The starting design is a 122-residue nanobody that sets all three of its binding loops (CDRs) against a mostly helical surface of its target, an AraC family transcriptional regulator from an unclassified Solibacillus.

Target sequence: MEHKNEALTKKVLLLIEENLQHPHCLAKVEDVILNNEPNYYELFTEEMGLTPDAYIIKQRLKHAEKLLEQKELSLKDISKAIGLNGYFEFTQLFKHFNGMSPASYRNQILKTI

Starting nanobody: QVQLQESGGGLVQAGGSLRLSCAKSGRRRFSYAMGWFRQAPGKEREFVAAISSQSYITNYADSVKGRFTILRDKGMNTAYLQMNSLEPEDTAVYYCAAANYFVLGEDDYDFWGQGTQVTVSS

Here is the predicted structure of the unmutated complex.
């Protein structure tokens, strides 16, 4: 049983969650973890099946999907809330993973609520 | 600390091709984005292209769309700029840039290379 790798992964997950809305999330995590666990990136990737930076992107987009349910929140405010300071970056990233713009996604989910 | 080193510049005839490389080194394992900028003599540095690390999302300046392709090699921490159909107006020092956050535009890259000269003759 890989208790050491599982414990490291839990620590990295907590650090990611603590810093998720900060644009430099992974750098903040590395500031804490890298000196003691120089192989954290590979170990996290083995345990989780995706890289720390891919996980951060995935979590940010999940939060954006929830925020898009609130029709009063502007897309610019949502992008900032999830750690992206640019509407262009938010739109491109969201389209890549969801197949449609944030605006189109919002319209779709609000029709079903 | 992240360090960036460009290579692959040189002299080429108009209509020709070059491929630039940018190697990232340092303790940090990864950056979210890498990009290319250029500066011609007497002009401001301008955005050329950017690529995101994990999603391969790209963005190009209008002046290079269809002629330049940005690529990234995850295993080598290397970005490439394939430049085809080169014109004399493409003559510039080309700079590699990287960011430890998601950016696809021309703003706020964290780290910069020293530059490599590209010269396109008539």
């Amino acid at each position: 049983m890989e208790h050491k790798n599982e414990a490291l992964t839990k620590k990295v997950l907590l650090l990611i969650e603590e810093n998720l809305q900060h644009p430099h999330c992974l750098a903040k995590v590395e500031d804490v973890i890298l000196n003691n666990e120089p192989n954290y990136y590979e170990l996290f990737t083995e345990e989780m099946g995706l890289t720390p930076d891919a996980y951060i992107i995935k979590q940010r987009l999940k939060h954006a999907e929830k925020l898009l349910e609130q029709k009063e929140l502007s897309l610019k405010d949502i992008s900032k809330a999830i750690g992206l300071n640019g509407y262009f970056e938010f739109t491109q990233l969201f389209k890549h993973f969801n197949g449609m713009s944030p605006a189109s996604y919002r319209n779709q989910i609000l029709k079903t609520i | 600390q992240v360090q960036l080193q460009e290579s692959g510049g040189g002299l080429v005839q108009a209509g020709g091709s070059l491929r630039l490389s940018c190697a990232k080194s340092g303790r940090r394992r990864f950056s979210y984005a890498m990009g290319w900028f250029r500066q011609a003599p007497g002009k401001e540095r301008e955005f050329v292209a950017a690529i995101s690390s994990q999603s391969y999302i790209t963005n190009y300046a209008d002046s290079v769309k269809g002629r330049f392709t940005i690529l990234r090699d995850k295993g080598m921490n290397t970005a490439y700029l394939q430049m085809n159909s080169l014109e004399p107006e493409d003559t510039a020092v080309y700079y590699c840039a990287a960011a430890n956050y998601f950016v696809l535009g021309e703003d706020d890259y964290d780290f910069w290379g020293q530059g490599t000269q590209v010269t396109v003759s008539s």

Residues are numbered sequentially along each chain, not by an antibody scheme. Every structure here, and every gain, loss or tie, is a computational estimate rather than a measurement.

In CDR1, Arg28 forms salt bridges with target Glu30 and Asp31, Arg29 pairs with target Glu42, and Phe30 and Tyr32 lie against target Asp53. CDR2 reaches target His96 and its neighbours. CDR3 places Phe102 between target Leu84 and Leu93, and Tyr101 beside target Pro23 and His24. Each variant is built on the best design so far, called the template, and compared with it.

The first variant is Leu104→His. This CDR3 leucine rests against target Gln92, while its backbone hydrogen-bonds to target Glu89. In predicted binding, the template has a large advantage. The variant cannot be placed reliably on the target, so its contacts offer no explanation.

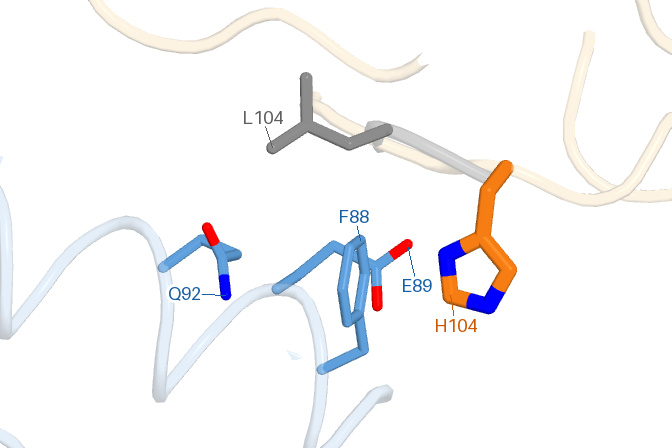
Leu104→His, laid onto the earlier design's pose, with the old side chain in gray, the new one in orange and target Phe88, Glu89 and Gln92 in blue. Each close-up shows one of several predicted models, with close polar atoms joined by dashes; the text counts only contacts that most of the models share.

Leu104→Trp replaces the same leucine, beside target Glu89 and Gln92, with a double ring. This variant is predicted to bind far less tightly than the template. Again no dependable arrangement emerges. Since both a polar ring and a largely nonpolar one fail, shape may matter more here than polarity.

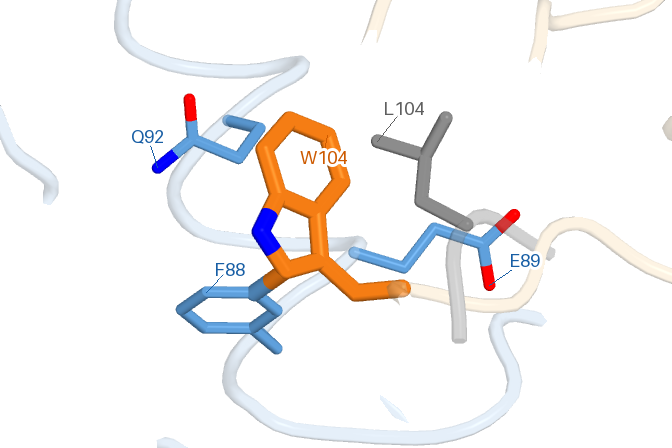
Leu104→Trp beside target Phe88, Glu89 and Gln92.

Ser55→Asn changes a CDR2 residue that touches target Phe97 and makes a backbone hydrogen bond to target His96. Its computed effect is to strengthen binding, and the variant becomes the template. Asn55 itself holds no steady contact, but binder Ser53 now hydrogen-bonds to target Asp53, and binder Tyr56 settles against target Ile57 and His96. Packing is lost between binder Gln54 and target Asp53, and between binder Leu104 and target Gln92. The benefit is probably indirect, with asparagine favoring a loop shape that presents its neighbours better.

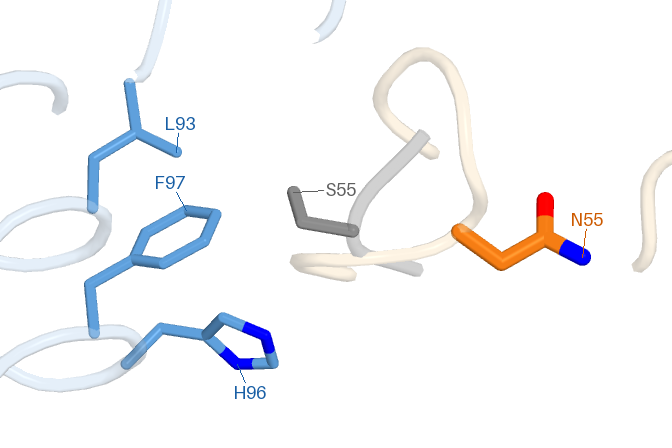
Ser55→Asn near target Leu93, His96 and Phe97.

Arg27→Phe + Phe102→Ile alters two loops. The arginine lies on target Leu34 and hydrogen-bonds to target Asn35; the phenylalanine sits among target Ile57, Leu84, Glu89 and Leu93. The predicted effect is much weaker binding. No trustworthy complex is found. Either the loss of arginine's polar tip or poorer filling of the hydrophobic patch could be responsible.

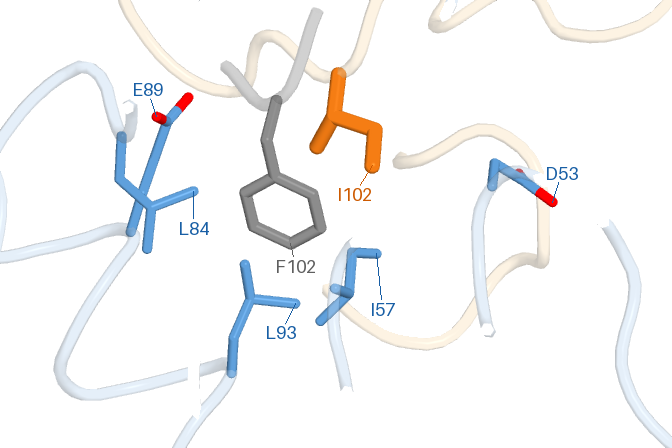
Phe102→Ile among target Asp53, Ile57, Leu84, Glu89 and Leu93.

Ser53→Gly removes the CDR2 side chain at a position hydrogen-bonded to target Asp53. With this substitution, binding is expected to be reduced. Glycine makes no lasting contact, and the packing of binder Ile57 on target Gln92 and of binder Phe102 on target Ile57 disappears. New contacts from binder Gln54 and Leu104 apparently do not make up for the missing bond and a possibly looser loop.

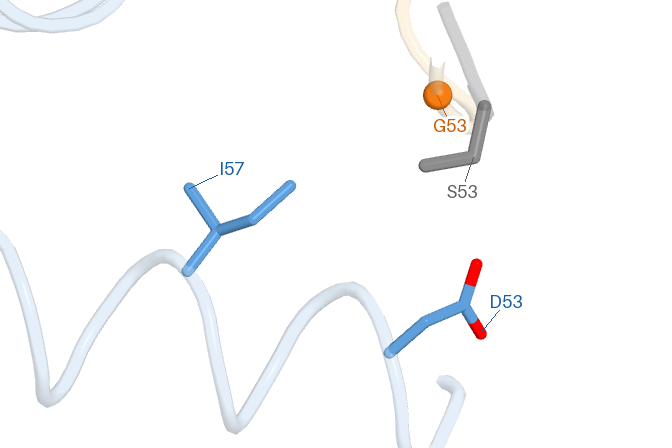
Ser53→Gly beside target Asp53 and Ile57.

Ser53→Arg trades the same hydrogen-bonding serine for a positive charge near target Asp53. The predicted comparison goes heavily to the template. The variant has no well-defined placement. Although arginine could pair with aspartate, it may be too long for this space; alongside the glycine result, this suggests a need for a small polar group.

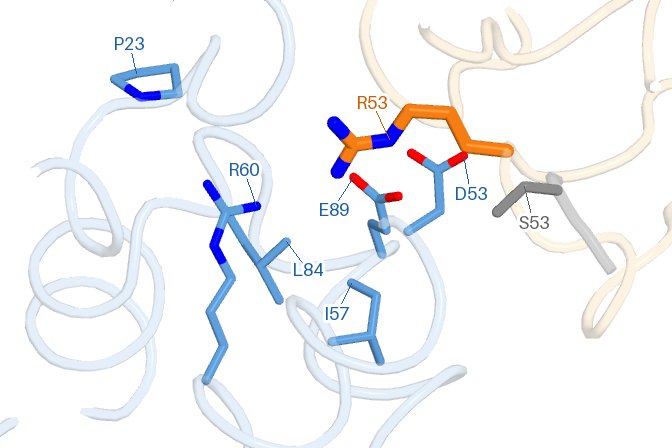
Ser53→Arg with target Asp53, Ile57, Arg60 and nearby residues.

In Tyr32→Phe + Asn100→Leu, the CDR1 tyrosine lies against target Asp53 and Ile57, while the CDR3 asparagine only grazes target Pro23, His24 and Ala27. This variant is modelled as binding more tightly, so both substitutions join Asn55 in the template. Phe32 keeps the tyrosine's partners and adds target Leu26 and Ile56, and Leu100 rests on target Ala27. Less polar side chains plausibly suit these nonpolar surfaces, though neither substitution can be credited alone.

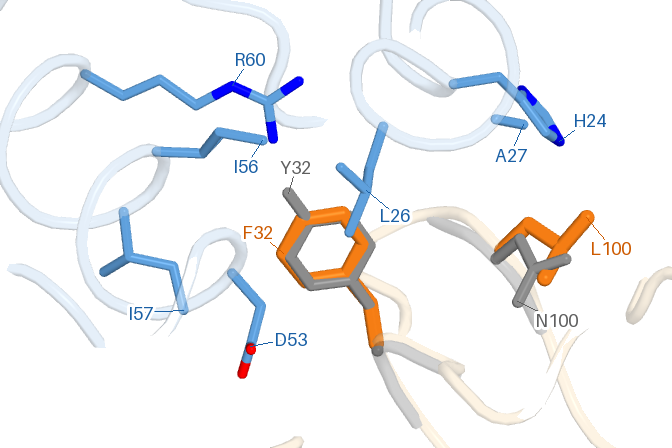
Tyr32→Phe + Asn100→Leu with target residues including Leu26, Ala27, Asp53, Ile56 and Ile57.

Leu104→Trp + Asp110→Asn changes two CDR3 residues. The leucine now touches target Phe88 and Glu89, keeping its backbone bond to the latter, and the aspartate hydrogen-bonds to target His24. Together the substitutions greatly weaken predicted binding. The complex is too uncertain to interpret. Tryptophan was damaging on its own earlier and may suffice to explain this, leaving the asparagine's effect unknown.

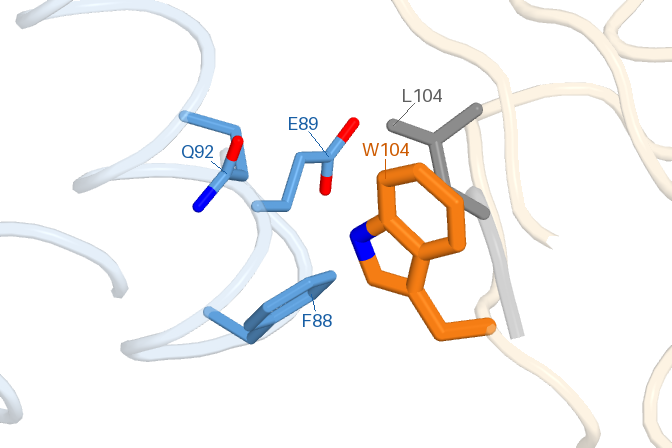
Leu104→Trp with target Phe88, Glu89 and Gln92.

Leu104→Phe puts a plain aromatic ring where leucine meets target Phe88 and Glu89. Binding is expected to get much weaker. The ring still touches target Phe88, but the backbone bond to target Glu89 is gone. CDR1 also shifts, with Phe30 leaving target Tyr41 and Asp53 for target Ala27. All three rings tried here fare badly, perhaps because they keep the backbone from sitting as it does with leucine.

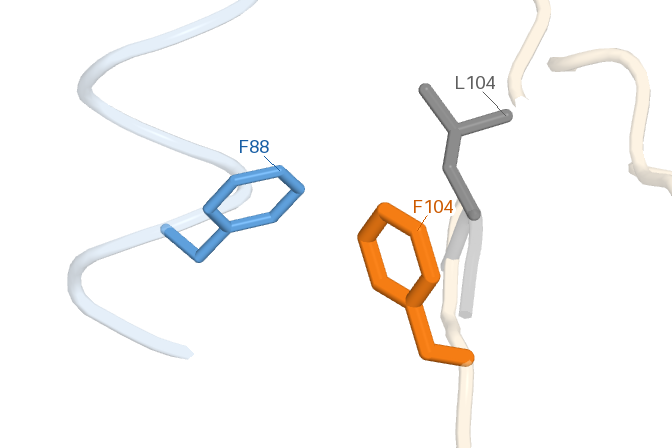
Leu104→Phe beside target Phe88, with the old binder laid onto the new pose.

Leu100→Arg + Asp107→Ser makes CDR3 more positive. The leucine rests on target Ala27, and the aspartate hydrogen-bonds to target Asn85 while lying near the like-charged target Glu89. With both applied, computed binding is sharply reduced. Arg100 lies against target His24 instead, Ser107 has no stable partner, and binder Phe30 again leaves target Tyr41 and Asp53. The lost contacts seem to outweigh any relief of repulsion, but the two effects cannot be separated.

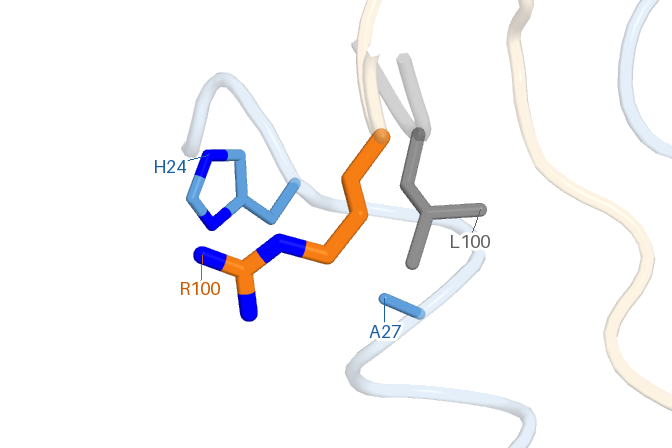
Leu100→Arg near target His24 and Ala27.

Phe102→Trp + Asp107→Glu enlarges both the ring lying among target Ile57, Leu84, Glu89 and Leu93 and the acid bonded to target Asn85. The predicted advantage lies with the template, by a wide margin. No convincing binding position appears. Each substitution preserves chemical class, so crowding at one or both sites is a reasonable guess.

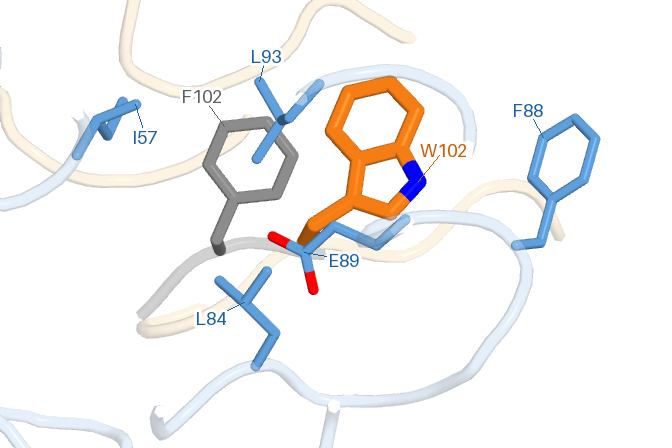
Phe102→Trp among target Ile57, Leu84, Phe88, Glu89 and Leu93.

Arg28→Thr replaces the CDR1 arginine that forms salt bridges with target Glu30 and Asp31, lies on target Ala27 and hydrogen-bonds to that residue's backbone. The variant is predicted to bind far less tightly. Its position on the target is unresolved, but a short, neutral threonine cannot form those salt bridges, which probably anchor the loop.

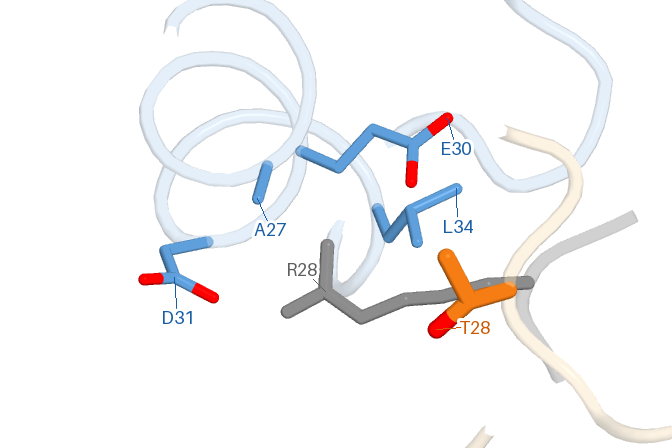
Arg28→Thr near target Ala27, Glu30, Asp31 and Leu34.

Tyr101→Thr + Gly105→Asn alters a CDR3 tyrosine that contacts target Pro23, His24 and Asn85, and a glycine that just brushes target Glu89. The pair leaves modelled binding about as it is, and the template is kept. Thr101 still reaches target Pro23 and His24, and Asn105 remains marginal, while binder Leu100 and Leu104 lose some packing. The large ring appears dispensable, unless the two substitutions offset each other.

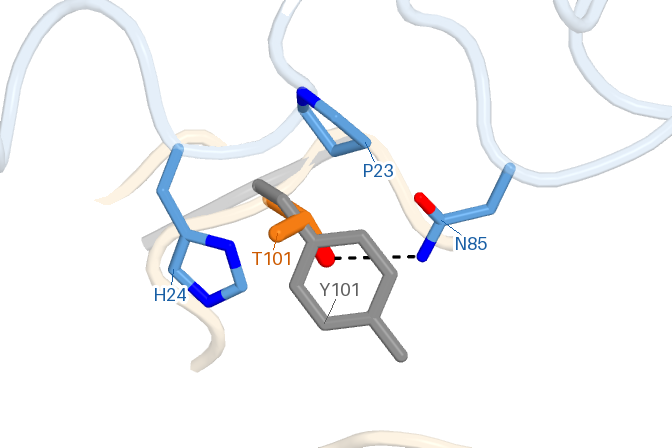
Tyr101→Thr beside target Pro23, His24 and Asn85.

Phe30→Lys puts a flexible, charged chain where a CDR1 ring meets target Leu26, Tyr41 and Asp53. The result is predicted to be much weaker binding. The variant settles into no reliable orientation. Lysine might attract the aspartate, but this site probably depends more on a broad nonpolar face covering the leucine and tyrosine.

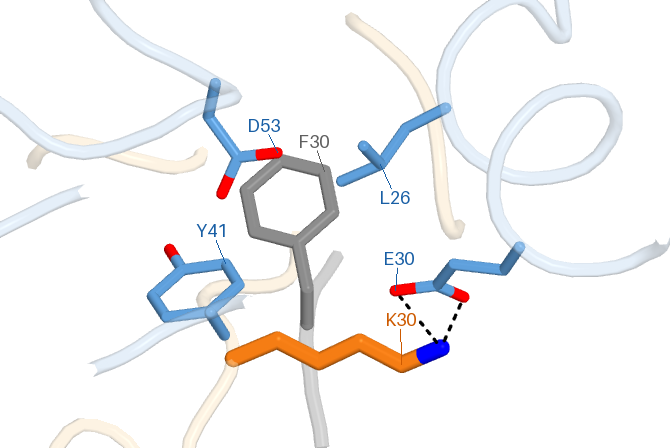
Phe30→Lys among target Leu26, Glu30, Tyr41 and Asp53.

Phe102→Asn swaps the ring that contacts target Ile57, Leu84, Glu89 and Leu93 for a small amide. With this change, predicted binding falls steeply. Asn102 touches and hydrogen-bonds to target Glu89 and makes a backbone bond to target Asn85, but the hydrophobic contacts vanish and binder Phe30 shifts off target Tyr41 and Asp53. The new hydrogen bonds seem a poor exchange for burying nonpolar surface.

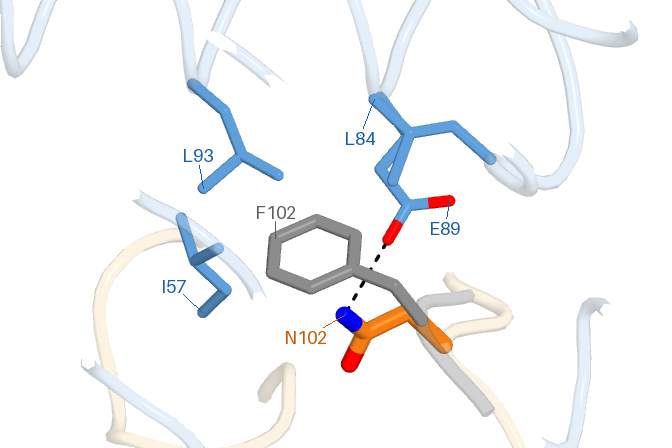
Phe102→Asn with target Ile57, Leu84, Glu89 and Leu93.

Gln54→Tyr + Ile57→Asn acts on CDR2, where the glutamine hydrogen-bonds to target Thr51 and Asp53 and the isoleucine lies along target Gln92, Leu93 and His96. Computed binding strongly favors the template. The variant's placement is too doubtful to show whether disrupted hydrogen bonds, lost hydrophobic packing or both are the cause.

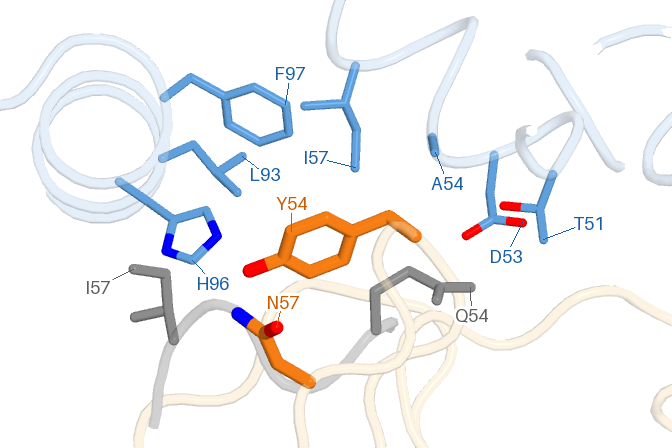
Gln54→Tyr + Ile57→Asn with target residues including Thr51, Asp53, Leu93 and His96.

Asp110→His replaces the CDR3 acid that hydrogen-bonds to target His24. This variant is predicted to bind less tightly than the template. His110 only skims the target histidine. The lost bond is the likely cost, even though binder Asp107 no longer sits close to the like charge of target Glu89.

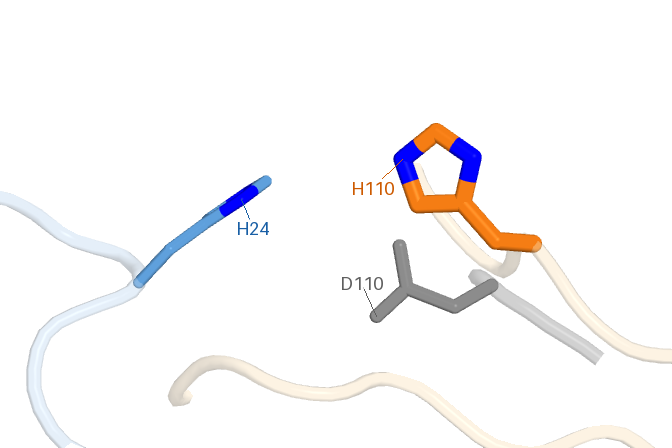
Asp110→His beside target His24.

The best design overall carries Tyr32→Phe + Ser55→Asn + Asn100→Leu. It is predicted to bind far better than the starting design, although confidence in its modelled interface is only moderate.

Final nanobody: QVQLQESGGGLVQAGGSLRLSCAKSGRRRFSFAMGWFRQAPGKEREFVAAISSQNYITNYADSVKGRFTILRDKGMNTAYLQMNSLEPEDTAVYYCAAALYFVLGEDDYDFWGQGTQVTVSS

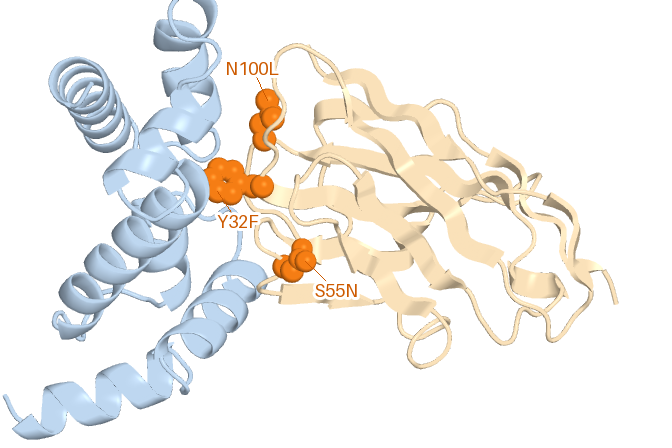
The whole final complex, with the target in pale blue, the binder in pale orange and the side chains that differ from the start as orange spheres.

Against this target, the predictions favor well-fitted hydrophobic side chains supported by specific polar contacts. Binder Phe30 covers target Leu26 and Tyr41, Phe102 covers target Ile57, Leu84 and Leu93, and Leu104 allows a backbone bond to target Glu89. Binder Phe32 and Leu100, favored as a pair, extend the nonpolar contact. On the polar side, the predictions favor arginine at binder position 28 for target Glu30 and Asp31, serine at 53 for target Asp53, and aspartate at 110 for target His24. Asparagine at 55 seems to help by positioning its neighbours.

The predictions argue against rings at binder position 104, against trading either Phe30 or Phe102 for a polar or charged side chain, against glycine or arginine at 53, and against giving up the salt bridges of Arg28. Binder positions 101 and 105 appear more tolerant, on the evidence of one combined variant.